The target is a cysteine rich repeat protein from Hyphomicrobiales.

Target sequence: MHTRLSFVAGATLLALLSLTSASRAETISFADAVTTLATDCGSDIKKHCKGLNLGEGKIQACLEKNAGKVSPTCTATLANVTASIKQRLAAQSSFVKVCEHDAAQYCSGVKGEGNLLSCLVKAKRVNERQCGQVITDAGWR

Starting minibinder sequence: MVDLKDLMPNDDEEDELVGMLLVFMEIVGTTPEALEKAFSPEDRNNPEFMRIFEKLKRKIEEARKRQ

Predicted starting complex, target first:
Amino acid sequence: MHTRLSFVAGATLLALLSLTSASRAETISFADAVTTLATDCGSDIKKHCKGLNLGEGKIQACLEKNAGKVSPTCTATLANVTASIKQRLAAQSSFVKVCEHDAAQYCSGVKGEGNLLSCLVKAKRVNERQCGQVITDAGWR
Amino acid sequence: MVDLKDLMPNDDEEDELVGMLLVFMEIVGTTPEALEKAFSPEDRNNPEFMRIFEKLKRKIEEARKRQ
């Protein structure tokens, strides 16, 4: 029951349904980003960027050069995944400042940013604050 | 520096996902080190994703040694 092989197909269907919900409160996981890119853009990358070495922005340049030939689904996925992950990385870099007062109140003495995020997630009173939003954007809720 | 042909053989789904992760990192403009710092428990508890990420790190390290 928990082998999850069928979940790959089910996750694709759920991702489509999630687009109709249009929630900004959650960033996508890195796993979902990778699998969604492979599903929506893998064919286009193999077709139009064949033989290119990864690195130095070559695939990005290839996709820009071939923007008219890349499927609309791939184009939308690239934009959405990139924006969501940039938001997650920005939240990760900013949460120490945004949460400094809540960390001092609920998580004093905690060392390490991952440990701090884990502690702040457990402090339910943080949920209604800016700190709660930044934890959500960092993918910890 | 890392050759896409080495990462995205058509017959290996895992290597395709490793290649997509590298493509994603280039587009976003991040590094494996910065990305790993941003992993949540959801990411760390996903064994398939962690296997892909660790494979990417090994391929990048191997490519760095060949230079």

All structures and outcomes here are computed predictions, unconfirmed by experiment.

When you put M1V/K37L/P41F into the binder, predicted affinity falls. Valine 1 rests against target N53, where methionine only grazed the neighboring L54, G55 and E56, and position 37 loses its faint contact with target Q92. In helix 3, F41 keeps proline's contact with target W140 and adds a backbone hydrogen bond to target G139. New contacts evidently do not guarantee improvement, though no single replacement can be blamed here. The starting design remains the running best.

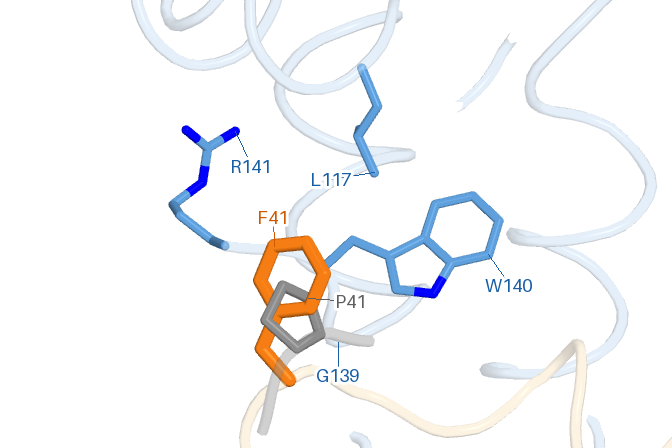
P41F is shown with the old side chain in gray, the new one in orange, and target residues including G139 and W140 in blue. Each close-up shows one of several predicted models, with close polar atoms joined by dashes; the text goes by what most predictions agree on, which may be fewer bonds.

Once F24M is made, the binder is predicted to grip the target more tightly than the running best does. The phenylalanine in helix 1 lies against a hydrophobic patch formed by target F30, L37, V81 and I85. Methionine keeps L37 and I85, while binder T30 gains a contact with target L89. A flexible, nonpolar chain may let the binder settle better than the rigid ring does. F24M is carried forward.

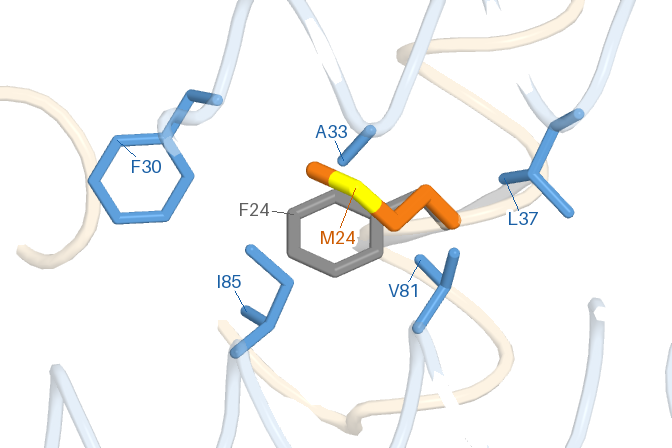
F24M is shown among target F30, L37, V81 and I85.

Computationally, the mutant carrying V23L binds comparably to the running best. In helix 1, valine touches target I59, and the longer leucine reaches target Q60 as well. The site seems to have room for another carbon without rewarding it, so V23 stays.

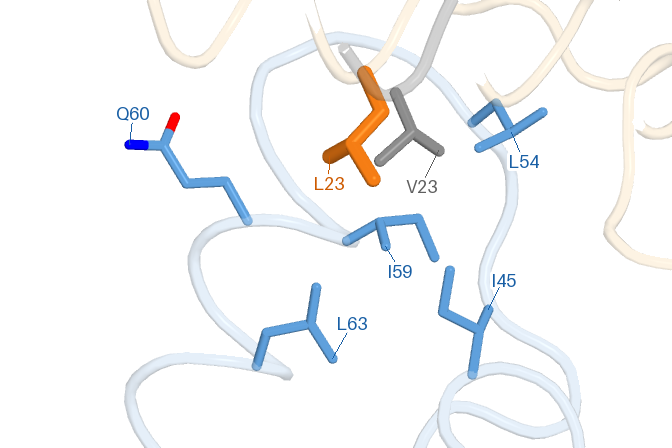
V23L is shown near target I59 and Q60.

As a result of M24L, predicted affinity is neither gained nor lost. Leucine keeps methionine's contacts with target L37 and I85 and adds V81. The two side chains are similar in size and both nonpolar, which probably explains why either serves. The running best keeps M24.

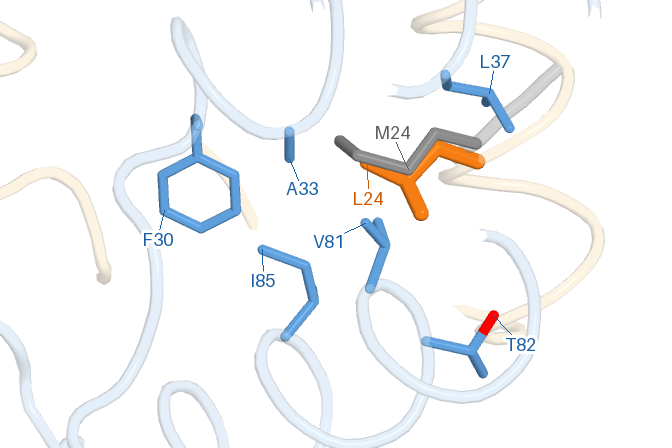
M24L is shown with target L37, V81 and I85.

For the P41V mutant, the computed verdict is detrimental. Proline at the start of helix 3 lies against target W140, whereas valine only brushes target G139. The neighboring binder S40 also shifts from W140 to G139. Proline rings sit well against aromatic side chains and restrain the backbone, and either property could matter here. P41 is retained.

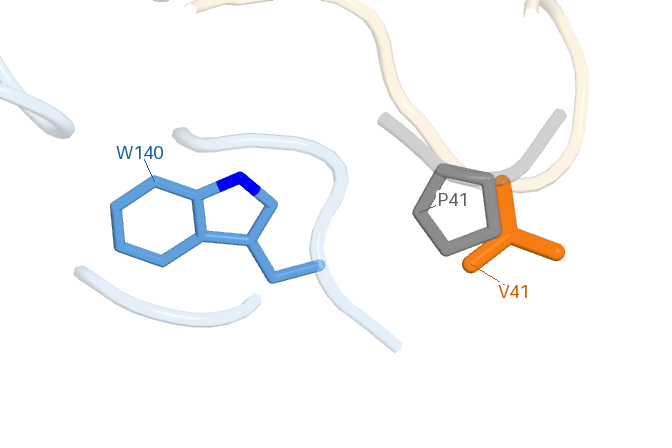
P41V is shown beside target W140.

Note that F39W is expected to weaken the complex. Both rings contact target F30 from the loop after helix 2. Nearby, binder S40 moves from target W140 to G139, and binder A38 exchanges its packing against target Q92 for a backbone hydrogen bond. The larger indole may nudge the loop out of place, although the contacts give no clear cause. F39 stays.

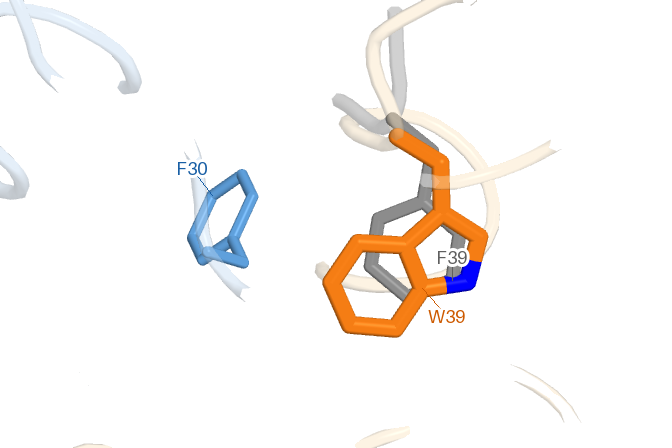
F39W is shown beside target F30.

When you put N10Q/L17G/K37Q into the binder, modelled affinity drops. Loop position 10 loses its backbone hydrogen bond to target K46, while position 37 remains at the fringe of target Q92. In helix 1, L17 covers target V34 and T35, but glycine scarcely reaches V34. Glycine removes nonpolar surface and tends to destabilize helices, making it a plausible culprit, though this mutant does not isolate it. None of the three is kept.

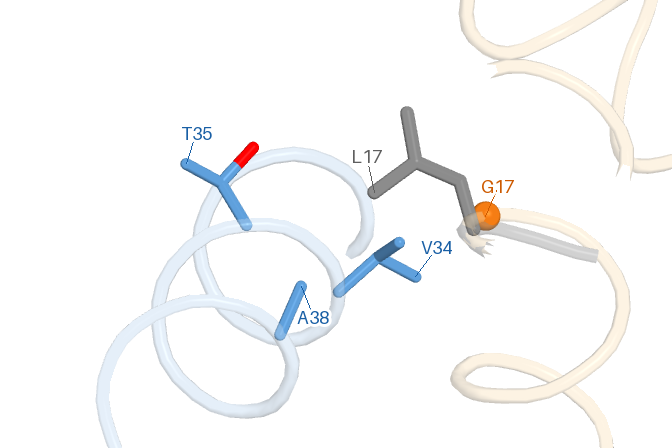
L17G is shown with target V34, T35 and A38.

Once S40Y is made, the binder is expected to hold the target more loosely than the running best does. The small loop serine sits against target W140. Tyrosine instead contacts target S29 and R88, forming a hydrogen bond with the arginine. These new contacts may not repay the cost of fitting a bulky ring here and leaving W140. S40 is retained.

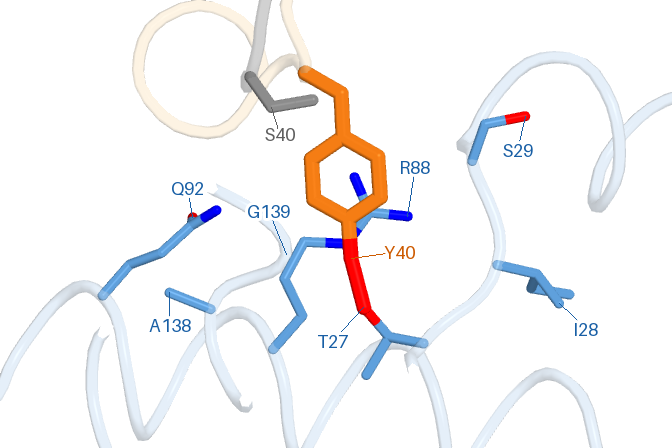
S40Y is shown near target S29, R88 and G139.

Computationally, the mutant carrying D3T/M20A/L22A binds more favorably than the running best. In the N-terminal loop, threonine settles against target G51, L52 and N53, which aspartate only skimmed, and binder M1, V2 and L4 gain contacts along the same target loop. In helix 1, A20 keeps target L37 and A38 but gives up I45, while A22 largely withdraws from target L54. A closer fit between the loops may outweigh the trimmed helix contacts, but the credit cannot be divided. All three replacements are carried forward.

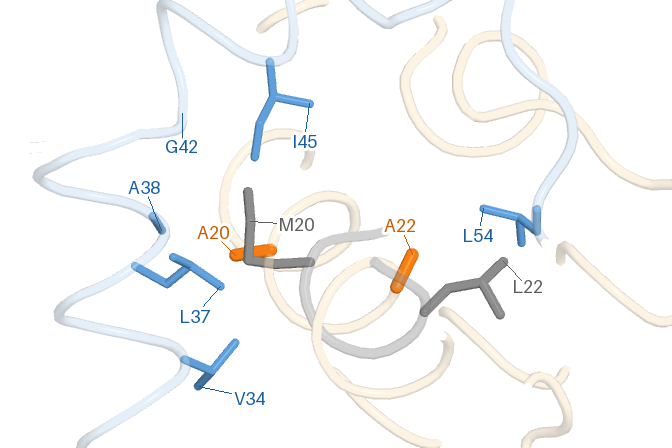
M20A and L22A are shown with target L37, A38, I45 and L54.

As a result of D43V, a great deal of predicted affinity is lost. The aspartate in helix 3 hydrogen-bonds to the backbone of target F30 and A31 and forms a salt bridge with target R88. F30 and A31 begin a helix, where exposed backbone NH groups welcome a carboxylate. Valine cannot provide this cap and makes only glancing contact, which probably accounts for the loss. D43 stays.

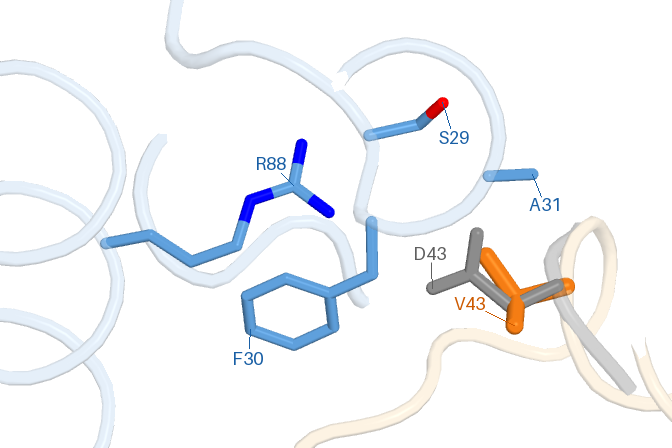
D43V is shown with target F30, A31 and R88.

For the M24K mutant, the computed verdict is strongly detrimental. In the current running best, methionine nestles among target F30, A33, V34 and I85. Lysine contacts target F30, L37, V81 and I85 and even hydrogen-bonds to target T82. That bond is unlikely to repay the cost of taking a charged group out of water and into a hydrophobic patch. M24 is retained.

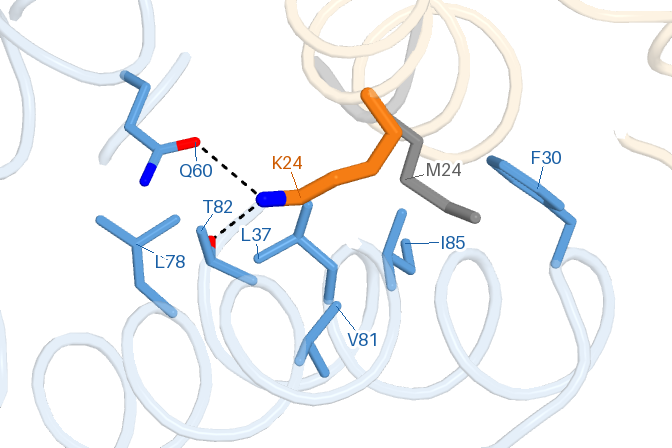
M24K is shown among target F30, L37, V81, T82 and I85.

E26Y is expected to weaken the complex with the target. From helix 1, glutamate hydrogen-bonds to the backbone of target G55, G57, K58 and I59, where a loop turns into a helix. Tyrosine still lies against the two glycines but makes none of those bonds, and binder D43 loses its bond to target A31. The cost could come from the missing bonds, the bulk of the ring, or both. E26 stays.

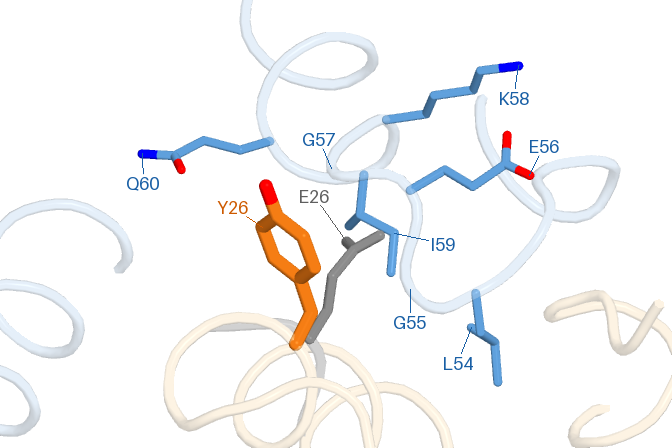
E26Y is shown beside target G55, G57, K58 and I59.

When you put E26T into the binder, predicted affinity holds. Threonine also gives up glutamate's hydrogen bonds, and leans on target L54 instead. Those bonds are therefore replaceable, and their loss alone seems insufficient to explain the tyrosine result. A compact side chain may fit beside this turn where a ring is awkward. With nothing gained, the running best keeps E26.

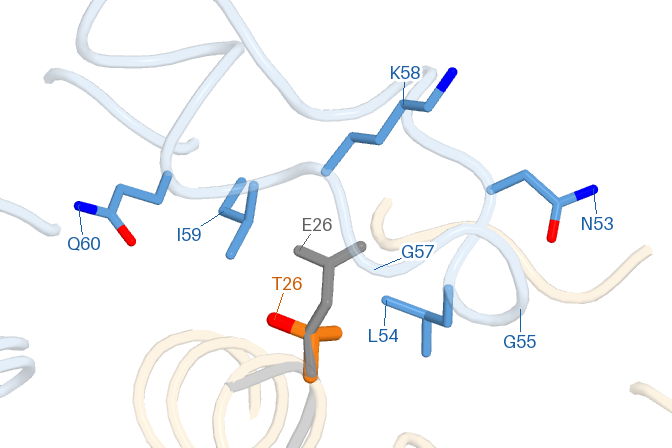
E26T is shown with target L54, G55, G57 and I59.

Once E16A/D43G/F49S is made, the modelled grip is looser than that of the running best. A16 in helix 1 touches target A38 but loses glutamate's salt bridge to target K46, which pairs with binder D12 and D15 instead. G43 abandons the helix cap and the salt bridge to target R88. In helix 4, S49 only grazes target A31 and V34, where phenylalanine covered both along with F30. The loss of aspartate echoes D43V, but any of the replacements could contribute, and none is kept.

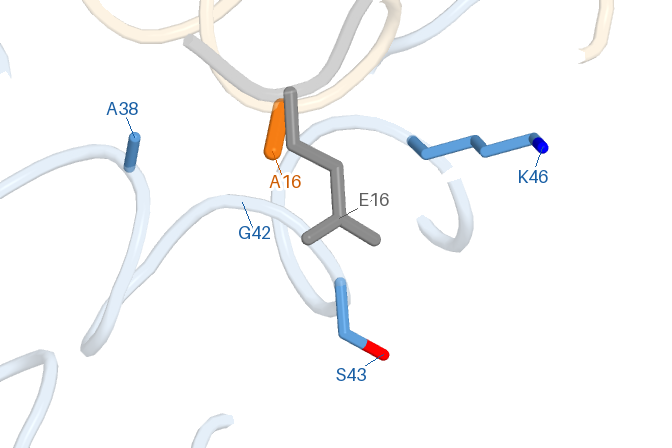
E16A is shown near target A38, G42 and K46.

Computationally, the mutant carrying E26F/A38T/F49R binds far less favorably than the running best. F26 contacts target L54, G57 and I59 without glutamate's hydrogen bonds. In helix 2, T38 touches target L89, forfeiting alanine's contact with target F30 and its backbone bonds to target R88 and Q92. R49 keeps target A31 and V34 and hydrogen-bonds to T35, but it too leaves F30. Uncovering F30 while placing a ring at binder position 26 may explain the large drop, though the effects cannot be separated. The running best is unchanged.

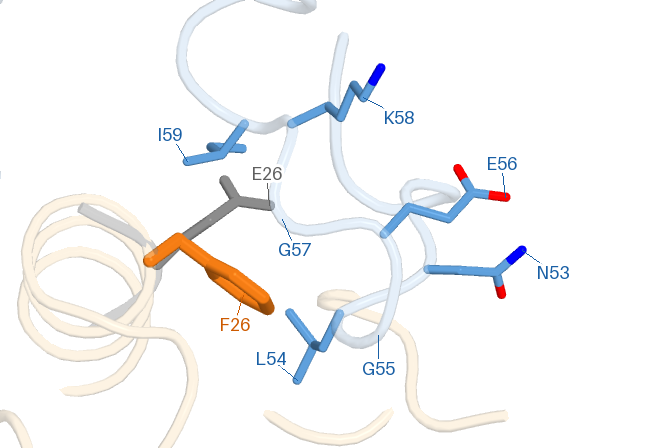
E26F is shown with target L54, G57 and I59.

As a result of A20L, predicted affinity stays about the same. Leucine keeps alanine's contacts with target L37 and A38 and reaches I45, as the original methionine did. Meanwhile, binder V2 and L4 lose contact with target L54, and binder T3 with target G51. Gains along the helix may be offset by losses at the N-terminus. A20 stays.

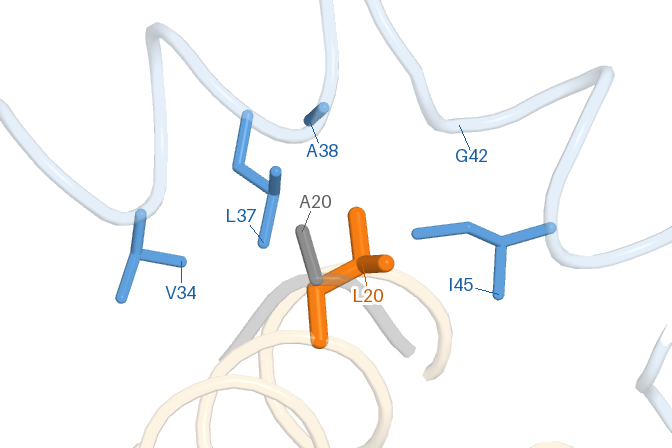
A20L is shown among target L37, A38 and I45.

For the M1Q mutant, the computed verdict is beneficial. Methionine at the binder's N-terminus rests against target N53, and glutamine keeps that contact while adding a hydrogen bond. Its amide is a natural partner for asparagine's, which plausibly explains the gain. Contacts also shift farther away: binder I27 gains target K86, while binder P41 leaves target W140 and binder D43 loses its salt bridge to target R88. M1Q is carried forward.

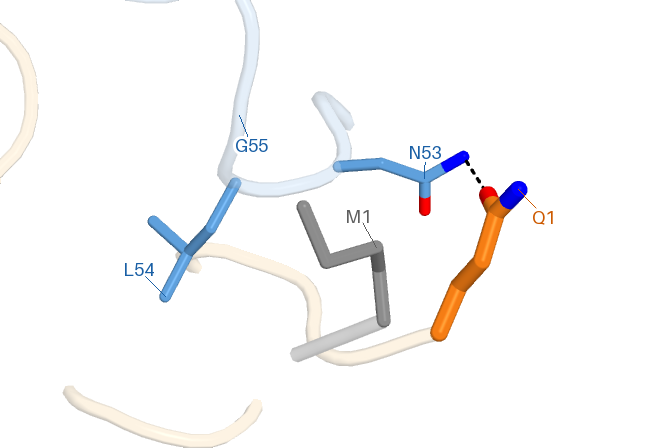
M1Q is shown beside target N53, L54 and G55.

The best design overall carries M1Q/D3T/M20A/L22A/F24M. It is predicted to bind far better than the starting design, and its interface is modelled with confidence.

Final sequence: QVTLKDLMPNDDEEDELVGALAVMMEIVGTTPEALEKAFSPEDRNNPEFMRIFEKLKRKIEEARKRQ

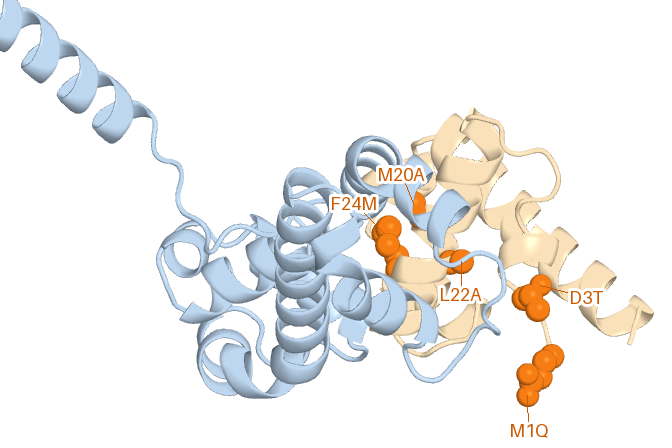
The whole final complex is shown with the target in pale blue, the binder in pale orange, and the side chains that differ from the start as orange spheres.

The predictions favor a binder that covers the target's hydrophobic helical surface and meets its exposed backbone with polar groups. Binder position 24 does best with a medium-sized nonpolar side chain, methionine or leucine, near target I85. Position 43 favors aspartate, apparently for capping the target helix at F30 and A31, since the best design manages without its salt bridge. Binder A38, F39 and F49 surround target F30, with L17 and the salt-bridging E16 farther along that target helix, although of these only F39 is tested alone.

At the target loop around N53 and L54, the predictions favor a closely fitting binder N-terminus with glutamine at position 1, and threonine at 3 in combination with alanines at 20 and 22. Binder position 26 accepts glutamate or threonine, while moving up to leucine at 20 or 23 brings no predicted benefit. The changes to avoid are a charge at 24, removal of the aspartate at 43, aromatic rings at 26 or 40, a larger ring at 39, and valine in place of the proline at 41.